Changing a nanobody's interface with a GYD family protein

The target, a GYD family protein from Cupriavidus sp. USMAHM13: MPTFIMLTRLNPDAVRSPSGLEQLEREAMKRVRQECPDVKWLNSYAVLGPCDYLDVFTASDIETAARVSTLIRTFGHAQTEIWTATEWDRFKEIVRTLPGPG

The starting nanobody: DVQLVESGGGLVQAGGSLRVSCAASGRTSRIYYMGWFRQAPGKEREFVAAIRWSDGSTYYADSVKGRFTISRDSAKNTVYLQMNSLKPEDTAVYYCAAQFPMRFPSPRDLDDYDYWGQGTQVTVSS

Folding the sequences together gives this model.
């Protein structure tokens, strides 16, 4: 199954208390699990950078990944972007099939 | 995906001790928490103990603190629950569970655990 990286940036006024943020994120994740049951989370990080969360998950296709991203955005607290990712073993297979001396 | 297999349950007299084990196989390198939950007849499944896989931090329900100890053997991908000073109210099916990384993970929240064993019966006679 393809791997996706989702970057999440919280809107500036989305967080009013620590417990409010946690409850909202739990509700959002409940909806993702309900609506996208074949999605599997591989890694999840709170980050201190140009975004707030970095999550890695597998999904059957790009439409499923888009469904995850869109569901989170409908809660109104965050912006998301999706990167496609290729695991190293798969990428090495691609490289081996390129024309060349090898 | 992770498969979890419990063992070590049985019958023990009150005040006695018992150790249950949970062996994990599959994608075990991604486990964030391993935990034990229990369910007595007619009651809801409740948290007992959990361990964070990366650093061994432990968490206990108040009802078992000082009596139960959770530990791990990372070489065997196995988690243990040492149960001492057992009481009749500890009688239950004990379930092993595993949690992969997620936003705002909780060691105590049953809904955060996606992988479960079949359970092992612990019976404490008075």
């Amino acid at each position: 199954m393809p791997t996706f990286i989702m970057l999440t940036r919280l809107n500036p006024d989305a967080v009013r208390s620590p417990s409010g943020l946690e409850q909202l994120e739990r509700e959002a994740m409940k909806r993702v699990r309900q609506e996208c049951p074949d999605v599997k989370w591989l890694n999840s990080y709170a980050v201190l950078g140009p975004c707030d969360y970095l999550d890695v998950f597998t999904a059957s296709d790009i439409e499923t990944a888009a469904r995850v991203s869109t569901l989170i955005r409908t809660f109104g607290h965050a912006q998301t972007e999706i990167w496609t990712a290729t695991e190293w073993d798969r990428f090495k297979e691609i490289v081996r099939t390129l024309p060349g001396p090898g | 995906d992770v498969q979890l297999v419990e063992s070590g349950g049985g019958l023990v007299q009150a005040g006695g001790s018992l150790r249950v084990s949970c062996a994990a196989s599959g994608r075990t390198s991604r486990i964030y928490y391993m935990g034990w939950f229990r369910q007595a007849p007619g009651k809801e499944r409740e948290f007992v103990a959990a361990i964070r896989w990366s650093d061994g931090s432990t968490y206990y329900a108040d009802s078992v603190k000082g009596r139960f100890t959770i530990s791990r053997d990372s070489a065997k991908n196995t988690v243990y629950l040492q149960m001492n000073s057992l009481k009749p109210e500890d009688t239950a099916v004990y379930y092993c569970a595993a949690q992969f990384p997620m936003r705002f993970p909780s060691p105590r929240d049953l809904d955060d655990y996606d992988y479960w064993g079949q359970g092992t019966q612990v019976t404490v006679s008075s």

The site spanned a helical stretch of the target, including L21, E22, E25, R26, M29, K30 and R33, and strands carrying T8, W41, L42, N43, S44, Y53 and D55. The nanobody, numbered sequentially like the target, met it mostly through CDR3. Binder R103 formed salt bridges with target E25 and D55, F104 lay against L21, E22 and E25, and D109 and D112 paired with R26. In CDR1, R30 rested on target L42.

Nothing was measured in a lab, so every structure and effect described here was computed. Each variant was compared with the parent, the best design up to that point.

1. Changing D to E at position 112, in CDR3, was predicted to be beneficial. Both acids formed a salt bridge with target R26, but new contacts appeared elsewhere: binder R27 paired with target E87, F100 settled on L42, and R103 on M29. The longer side chain may have let the nanobody sit differently while keeping its bridge. This variant became the parent.

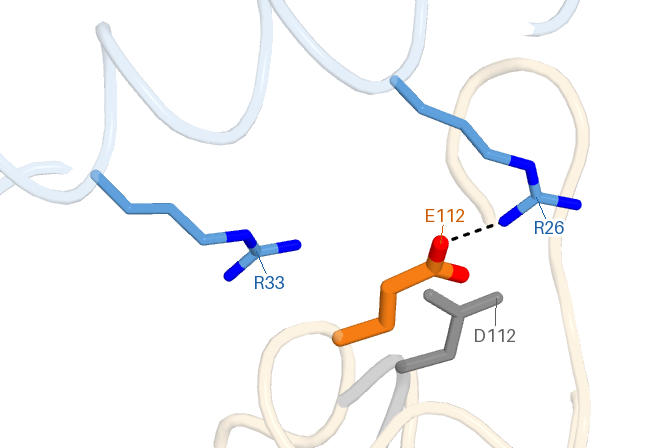
D to E at position 112 beside target R26 and R33, with the old side chain gray, the new one orange and target residues blue. These views use one predicted model apiece and draw its polar contacts as dashes; a bond that most other predictions lack is treated as absent in the text.

2. The same lengthening nearby, D to E at position 109, was predicted to be neutral. The aspartate's salt bridge with target R26 gave way to a glancing contact, and binder D114 lost its bridge to R33. These losses do not explain the unchanged outcome. The parent was kept.

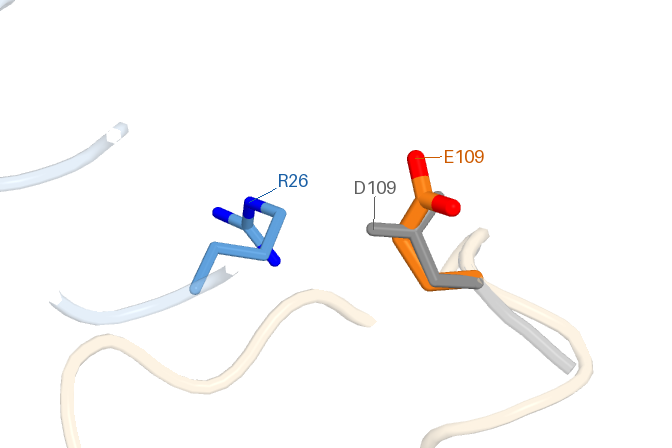
D to E at position 109, with target R26.

3. With M to F at position 102, in CDR3, the modelled interaction got weaker. Methionine had leaned on target W41, whereas the variant could not be placed reliably. A rigid ring may have fitted poorly in this version of the loop, and it was not kept.

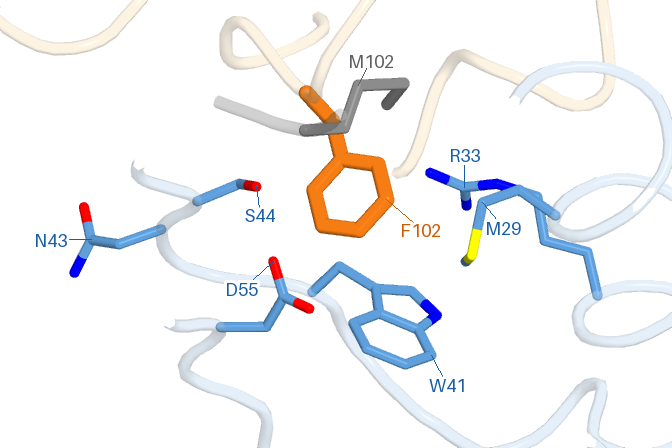
M to F at position 102, among target M29, R33, W41 and S44.

4. Replacing P with Y at position 105 was strongly disfavored by the calculation. The proline had only grazed target R26, yet the variant had no dependable binding geometry. Proline restricts the backbone, so its job may have been to shape CDR3. It stayed.

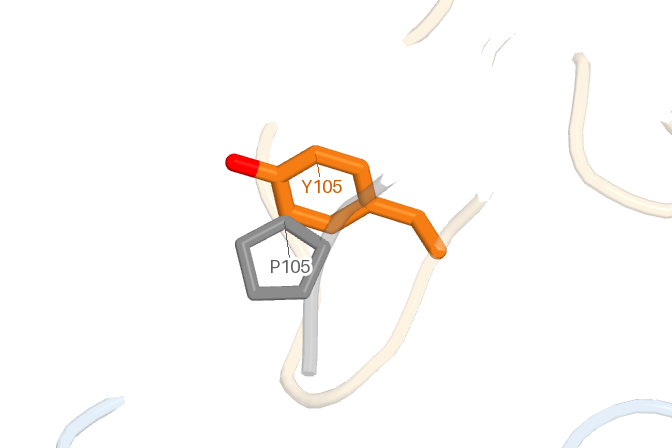
P to Y at position 105, with no target residue near enough to draw.

5. For S to A at position 106, the predicted effect was negative. Serine had made only marginal contact with target R26, and the alanine variant's placement was uncertain. The contacts offer no explanation, though this part of CDR3 may prefer a polar group. Serine was retained.

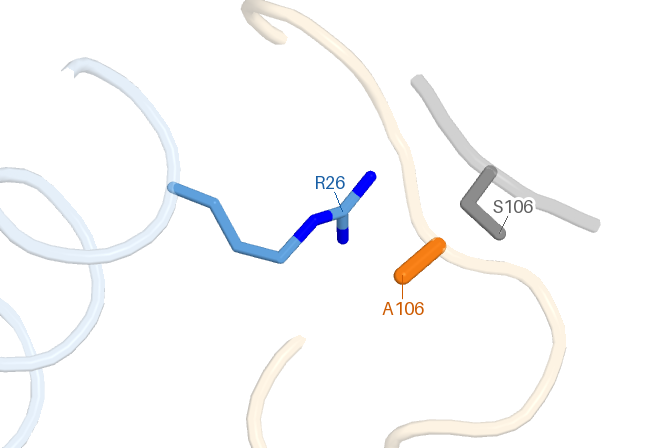
S to A at position 106, near target R26.

6. Changing F to L at position 100, in CDR3, was predicted to be deleterious. The ring had rested on target L42, and with leucine no convincing arrangement emerged. A branched aliphatic side chain may be a poor match for this stretch of strand. The parent was unchanged.

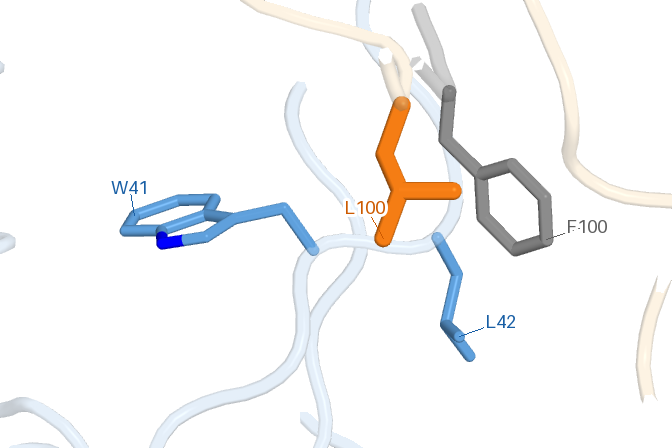
F to L at position 100, beside target W41 and L42.

7. F to I at position 104 came together with D to R at position 111, and the modelled interaction got much weaker. F104 had covered target L21, E22 and E25, while D111 had a backbone hydrogen bond with R33. The variant could not be positioned with confidence. Losing the ring or bringing a positive charge near a basic helix could each have hurt, and both changes were dropped.

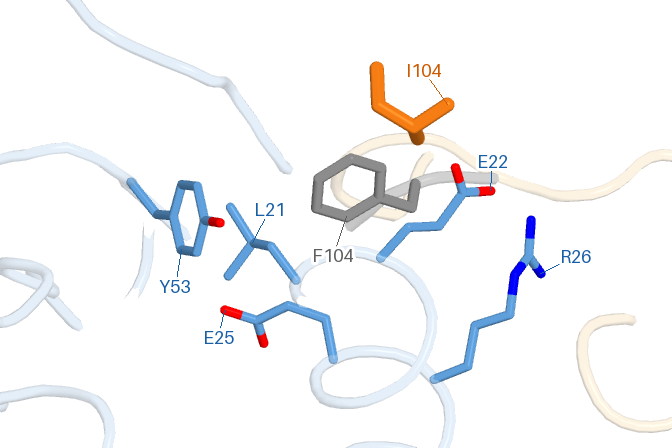
F to I at position 104, laid onto the parent's pose, with target L21, E22, E25, R26 and Y53.

8. Changing S to D at position 106 made no real difference to the calculation. Where serine had brushed target R26, aspartate pressed against it and formed a salt bridge. That arginine already had binder D109 and E112 as partners, so another acid may have had little to add. The parent was kept.

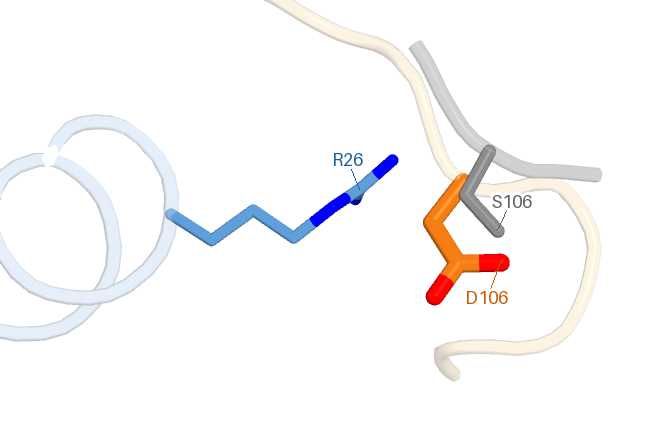
S to D at position 106, with target R26.

9. In CDR1, R to N at position 30 was favored by the calculation. In the parent, the arginine only skimmed target L42 and N43. Asparagine hydrogen-bonded to the backbone of L42, and binder R27 came to rest on that leucine too. A short amide plausibly suited the strand's backbone better than a long, charged chain. This became the parent.

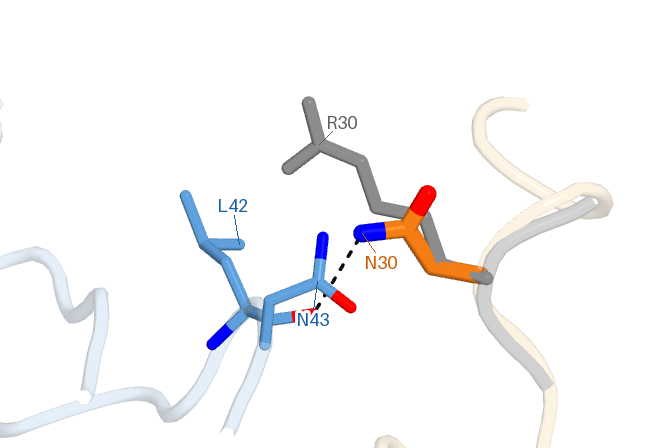
R to N at position 30, beside target L42 and N43.

10. The modelled interaction got weaker with F to L at position 104. Leucine lay against target E22, E25 and R26 and kept a backbone hydrogen bond with R26, but no longer reached L21. Binder R27 also left L42, and E112 lost its bridge to R26. The smaller side chain probably filled this patch less well, and phenylalanine stayed.

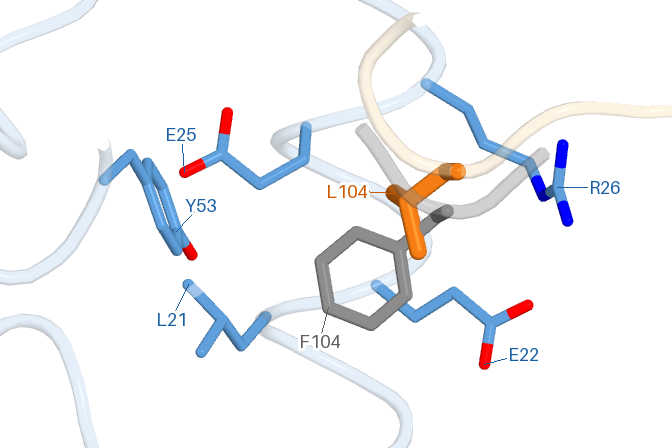
F to L at position 104, with target L21, E22, E25, R26 and Y53.

11. Two changes, F to Q at position 100 and M to Y at position 102, had a positive predicted effect. F100 had rested on target W41 and L42; glutamine stayed against W41 and hydrogen-bonded to its backbone. M102 had by now only fleeting contact with target R33 and S44, whereas tyrosine nestled against M29, R33 and W41. Binder P101 gained contact with W41 and L42, and D111 paired with target K30. In CDR1, R27 lost its hold on L42 and E87, and N30 lost its hydrogen bond. Tyrosine's hydroxyl or its new neighbors might explain the contrast with phenylalanine in variant 3, but neither change can take the credit alone. Both were carried forward.

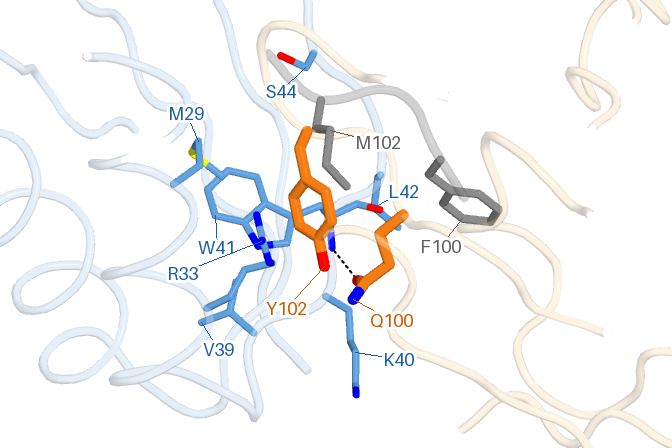
F to Q at position 100 and M to Y at position 102, with target M29, R33, W41 and L42.

12. Trimming Y to A at position 102 was predicted to be deleterious. The ring's packing against target M29, R33 and W41 shrank to faint contact with R33 and S44, and binder R103 lost packing against M29 and D55. Tyrosine, which was kept, seemed both to fill the space between helix and strand and to support its neighbor.

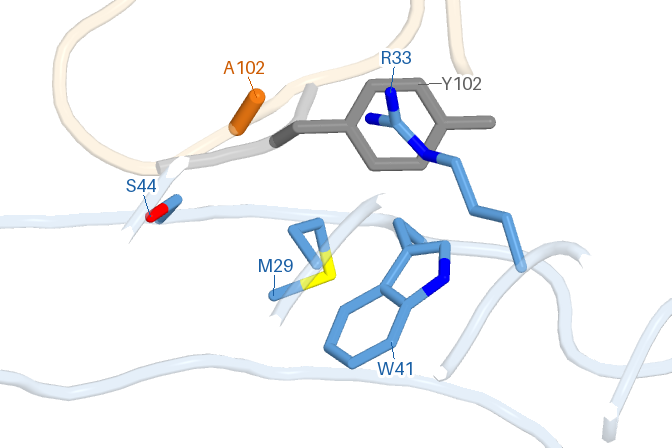
Y to A at position 102, with target M29, R33, W41 and S44.

13. For Q to I at position 100, the predicted effect was strongly negative. Glutamine had lain against target W41 and hydrogen-bonded to its backbone, and the variant found no reliable placement. Isoleucine's side chain cannot make that bond and, like the leucine tried earlier, is branched and aliphatic, which may fit badly here. Glutamine stayed.

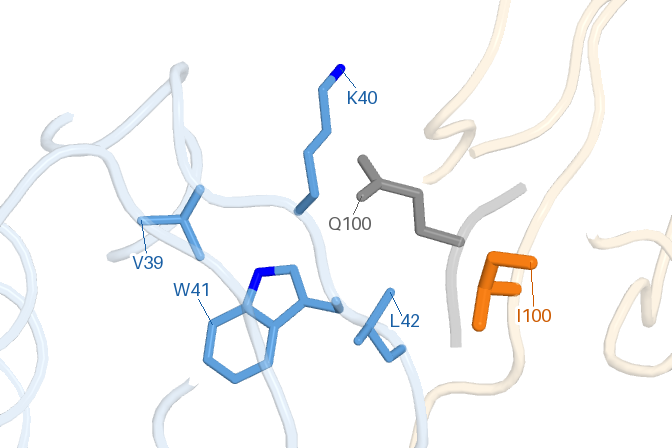
Q to I at position 100, beside target V39, K40, W41 and L42.

14. Changing E to D at position 112 made the modelled interaction stronger. Glutamate had paired with target R26, while aspartate bridged both R26 and R33. Binder R103 gained a backbone hydrogen bond with S44, though it lost some packing on D55. This undid the change in variant 1, suggesting that the preferred length of the acid depended on the rest of the interface. The variant became the parent.

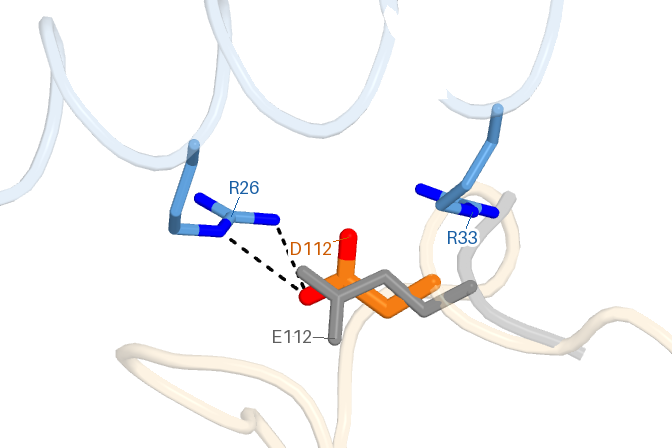
E to D at position 112, with target R26 and R33.

15. Combining S to I at position 57, in CDR2, with F to W at position 104 was predicted to be neutral. Neither residue at 57 touched the target consistently. Tryptophan covered target L21, E22, E25 and Y53 as phenylalanine had, and added a hydrogen bond to Y53. The patch apparently had room for a larger ring, but neither change was adopted.

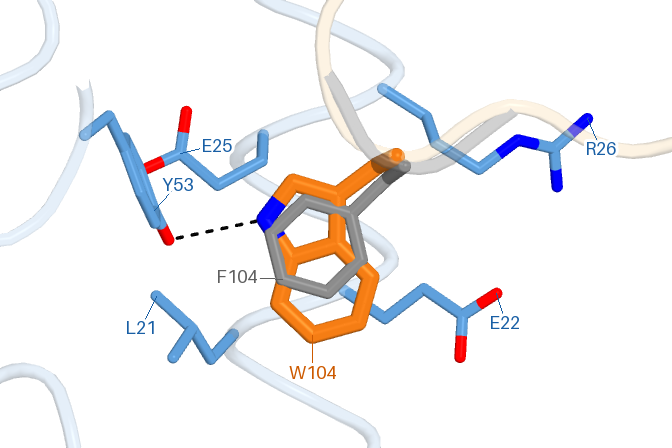
F to W at position 104, with target L21, E22, E25, R26 and Y53.

16. With R to M at position 103, the modelled interaction got far weaker. Arginine had formed salt bridges with target E25 and D55, a hydrogen bond with T8 and a backbone hydrogen bond with S44, while lying against M29 and Y53. The variant had no trustworthy placement. Methionine is long but uncharged, and probably left those acids without a partner. Arginine was retained.

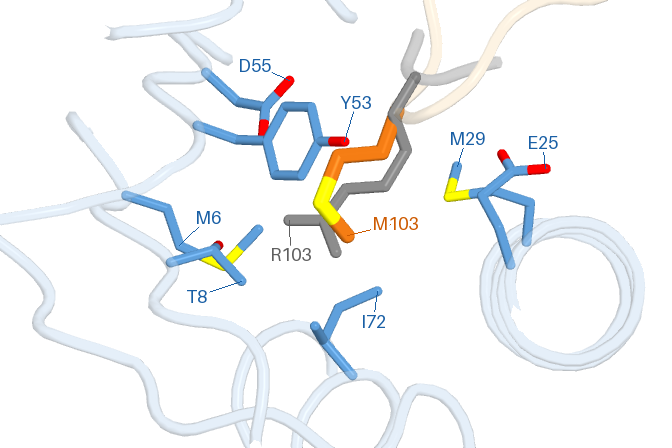
R to M at position 103, among target T8, E25, M29, Y53 and D55.

17. The calculation strongly disfavored F to K at position 104. The ring had been seated on target L21, E22, E25 and Y53, and with lysine the complex became uncertain. The nearby glutamates might seem to invite a positive charge, but this patch appeared to need a broad aromatic surface. The parent was unchanged.

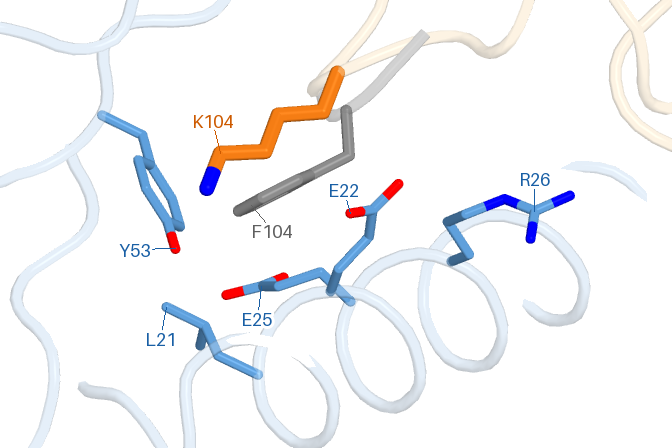
F to K at position 104, laid onto the parent's pose, with target L21, E22, E25, R26 and Y53.

18. Changing R to N at position 27, in CDR1, left the modelled interaction about the same. Arginine had only skirted target L42 and T58, and asparagine made no lasting contact. In this parent the position seemed peripheral, and the change was not kept.

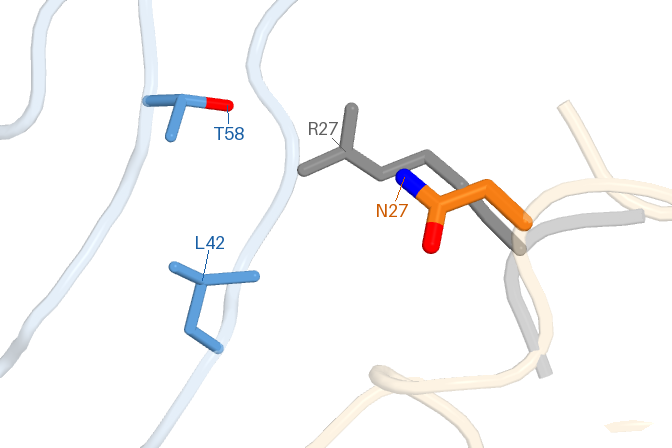
R to N at position 27, near target L42 and T58.

19. F to W at position 104 with S to D at position 106 had a neutral predicted effect. Tryptophan preserved the packing on target L21, E22, E25 and Y53, adding a hydrogen bond to Y53 and a backbone one with R26. Aspartate, like serine, hardly reached R26 this time. The extra bonds brought no evident gain, and the parent stood.

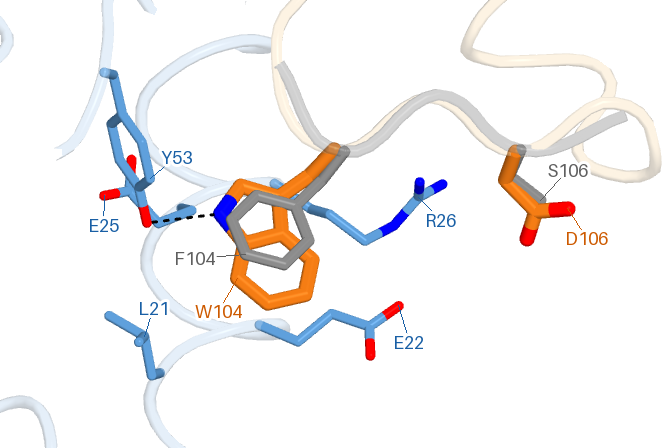
F to W at position 104 and S to D at position 106, with target L21, E22, E25, R26 and Y53.

The best design overall was variant 14: DVQLVESGGGLVQAGGSLRVSCAASGRTSNIYYMGWFRQAPGKEREFVAAIRWSDGSTYYADSVKGRFTISRDSAKNTVYLQMNSLKPEDTAVYYCAAQQPYRFPSPRDLDDYDYWGQGTQVTVSS

It differed from the start by R to N at position 30, F to Q at position 100 and M to Y at position 102. The calculation favored it by a wide margin over the starting nanobody, although confidence in its predicted interface was only moderate.

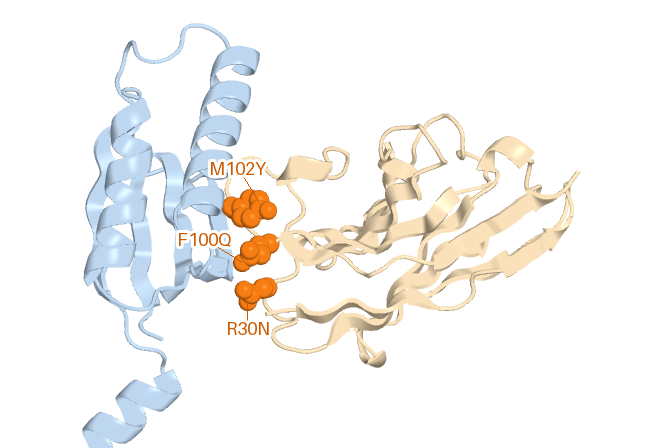
The whole final complex, with the target pale blue, the nanobody pale orange and side chains that differ from the start as orange spheres.

For this target, the predictions favored an interface carried by binder positions 100 to 104. They favored glutamine at 100 to meet the backbone of target W41, tyrosine at 102 against M29, R33 and W41, and arginine at 103 to pair with E25 and D55. Position 104 called for an aromatic ring over target L21, E22, E25 and Y53, with phenylalanine and tryptophan faring similarly. Acids at binder 109, 111, 112 and 114 complemented target R26, K30 and R33, with aspartate preferred at 112 in the final setting and no gain from another acid at 106. Asparagine was favored over arginine at binder 30, though its hydrogen bond did not persist.

The predictions argued against branched aliphatic residues at 100, alanine at 102 or 106, removing the charge at 103, and non-aromatic residues at 104. They also favored keeping the proline at 105, despite how little it touched the target.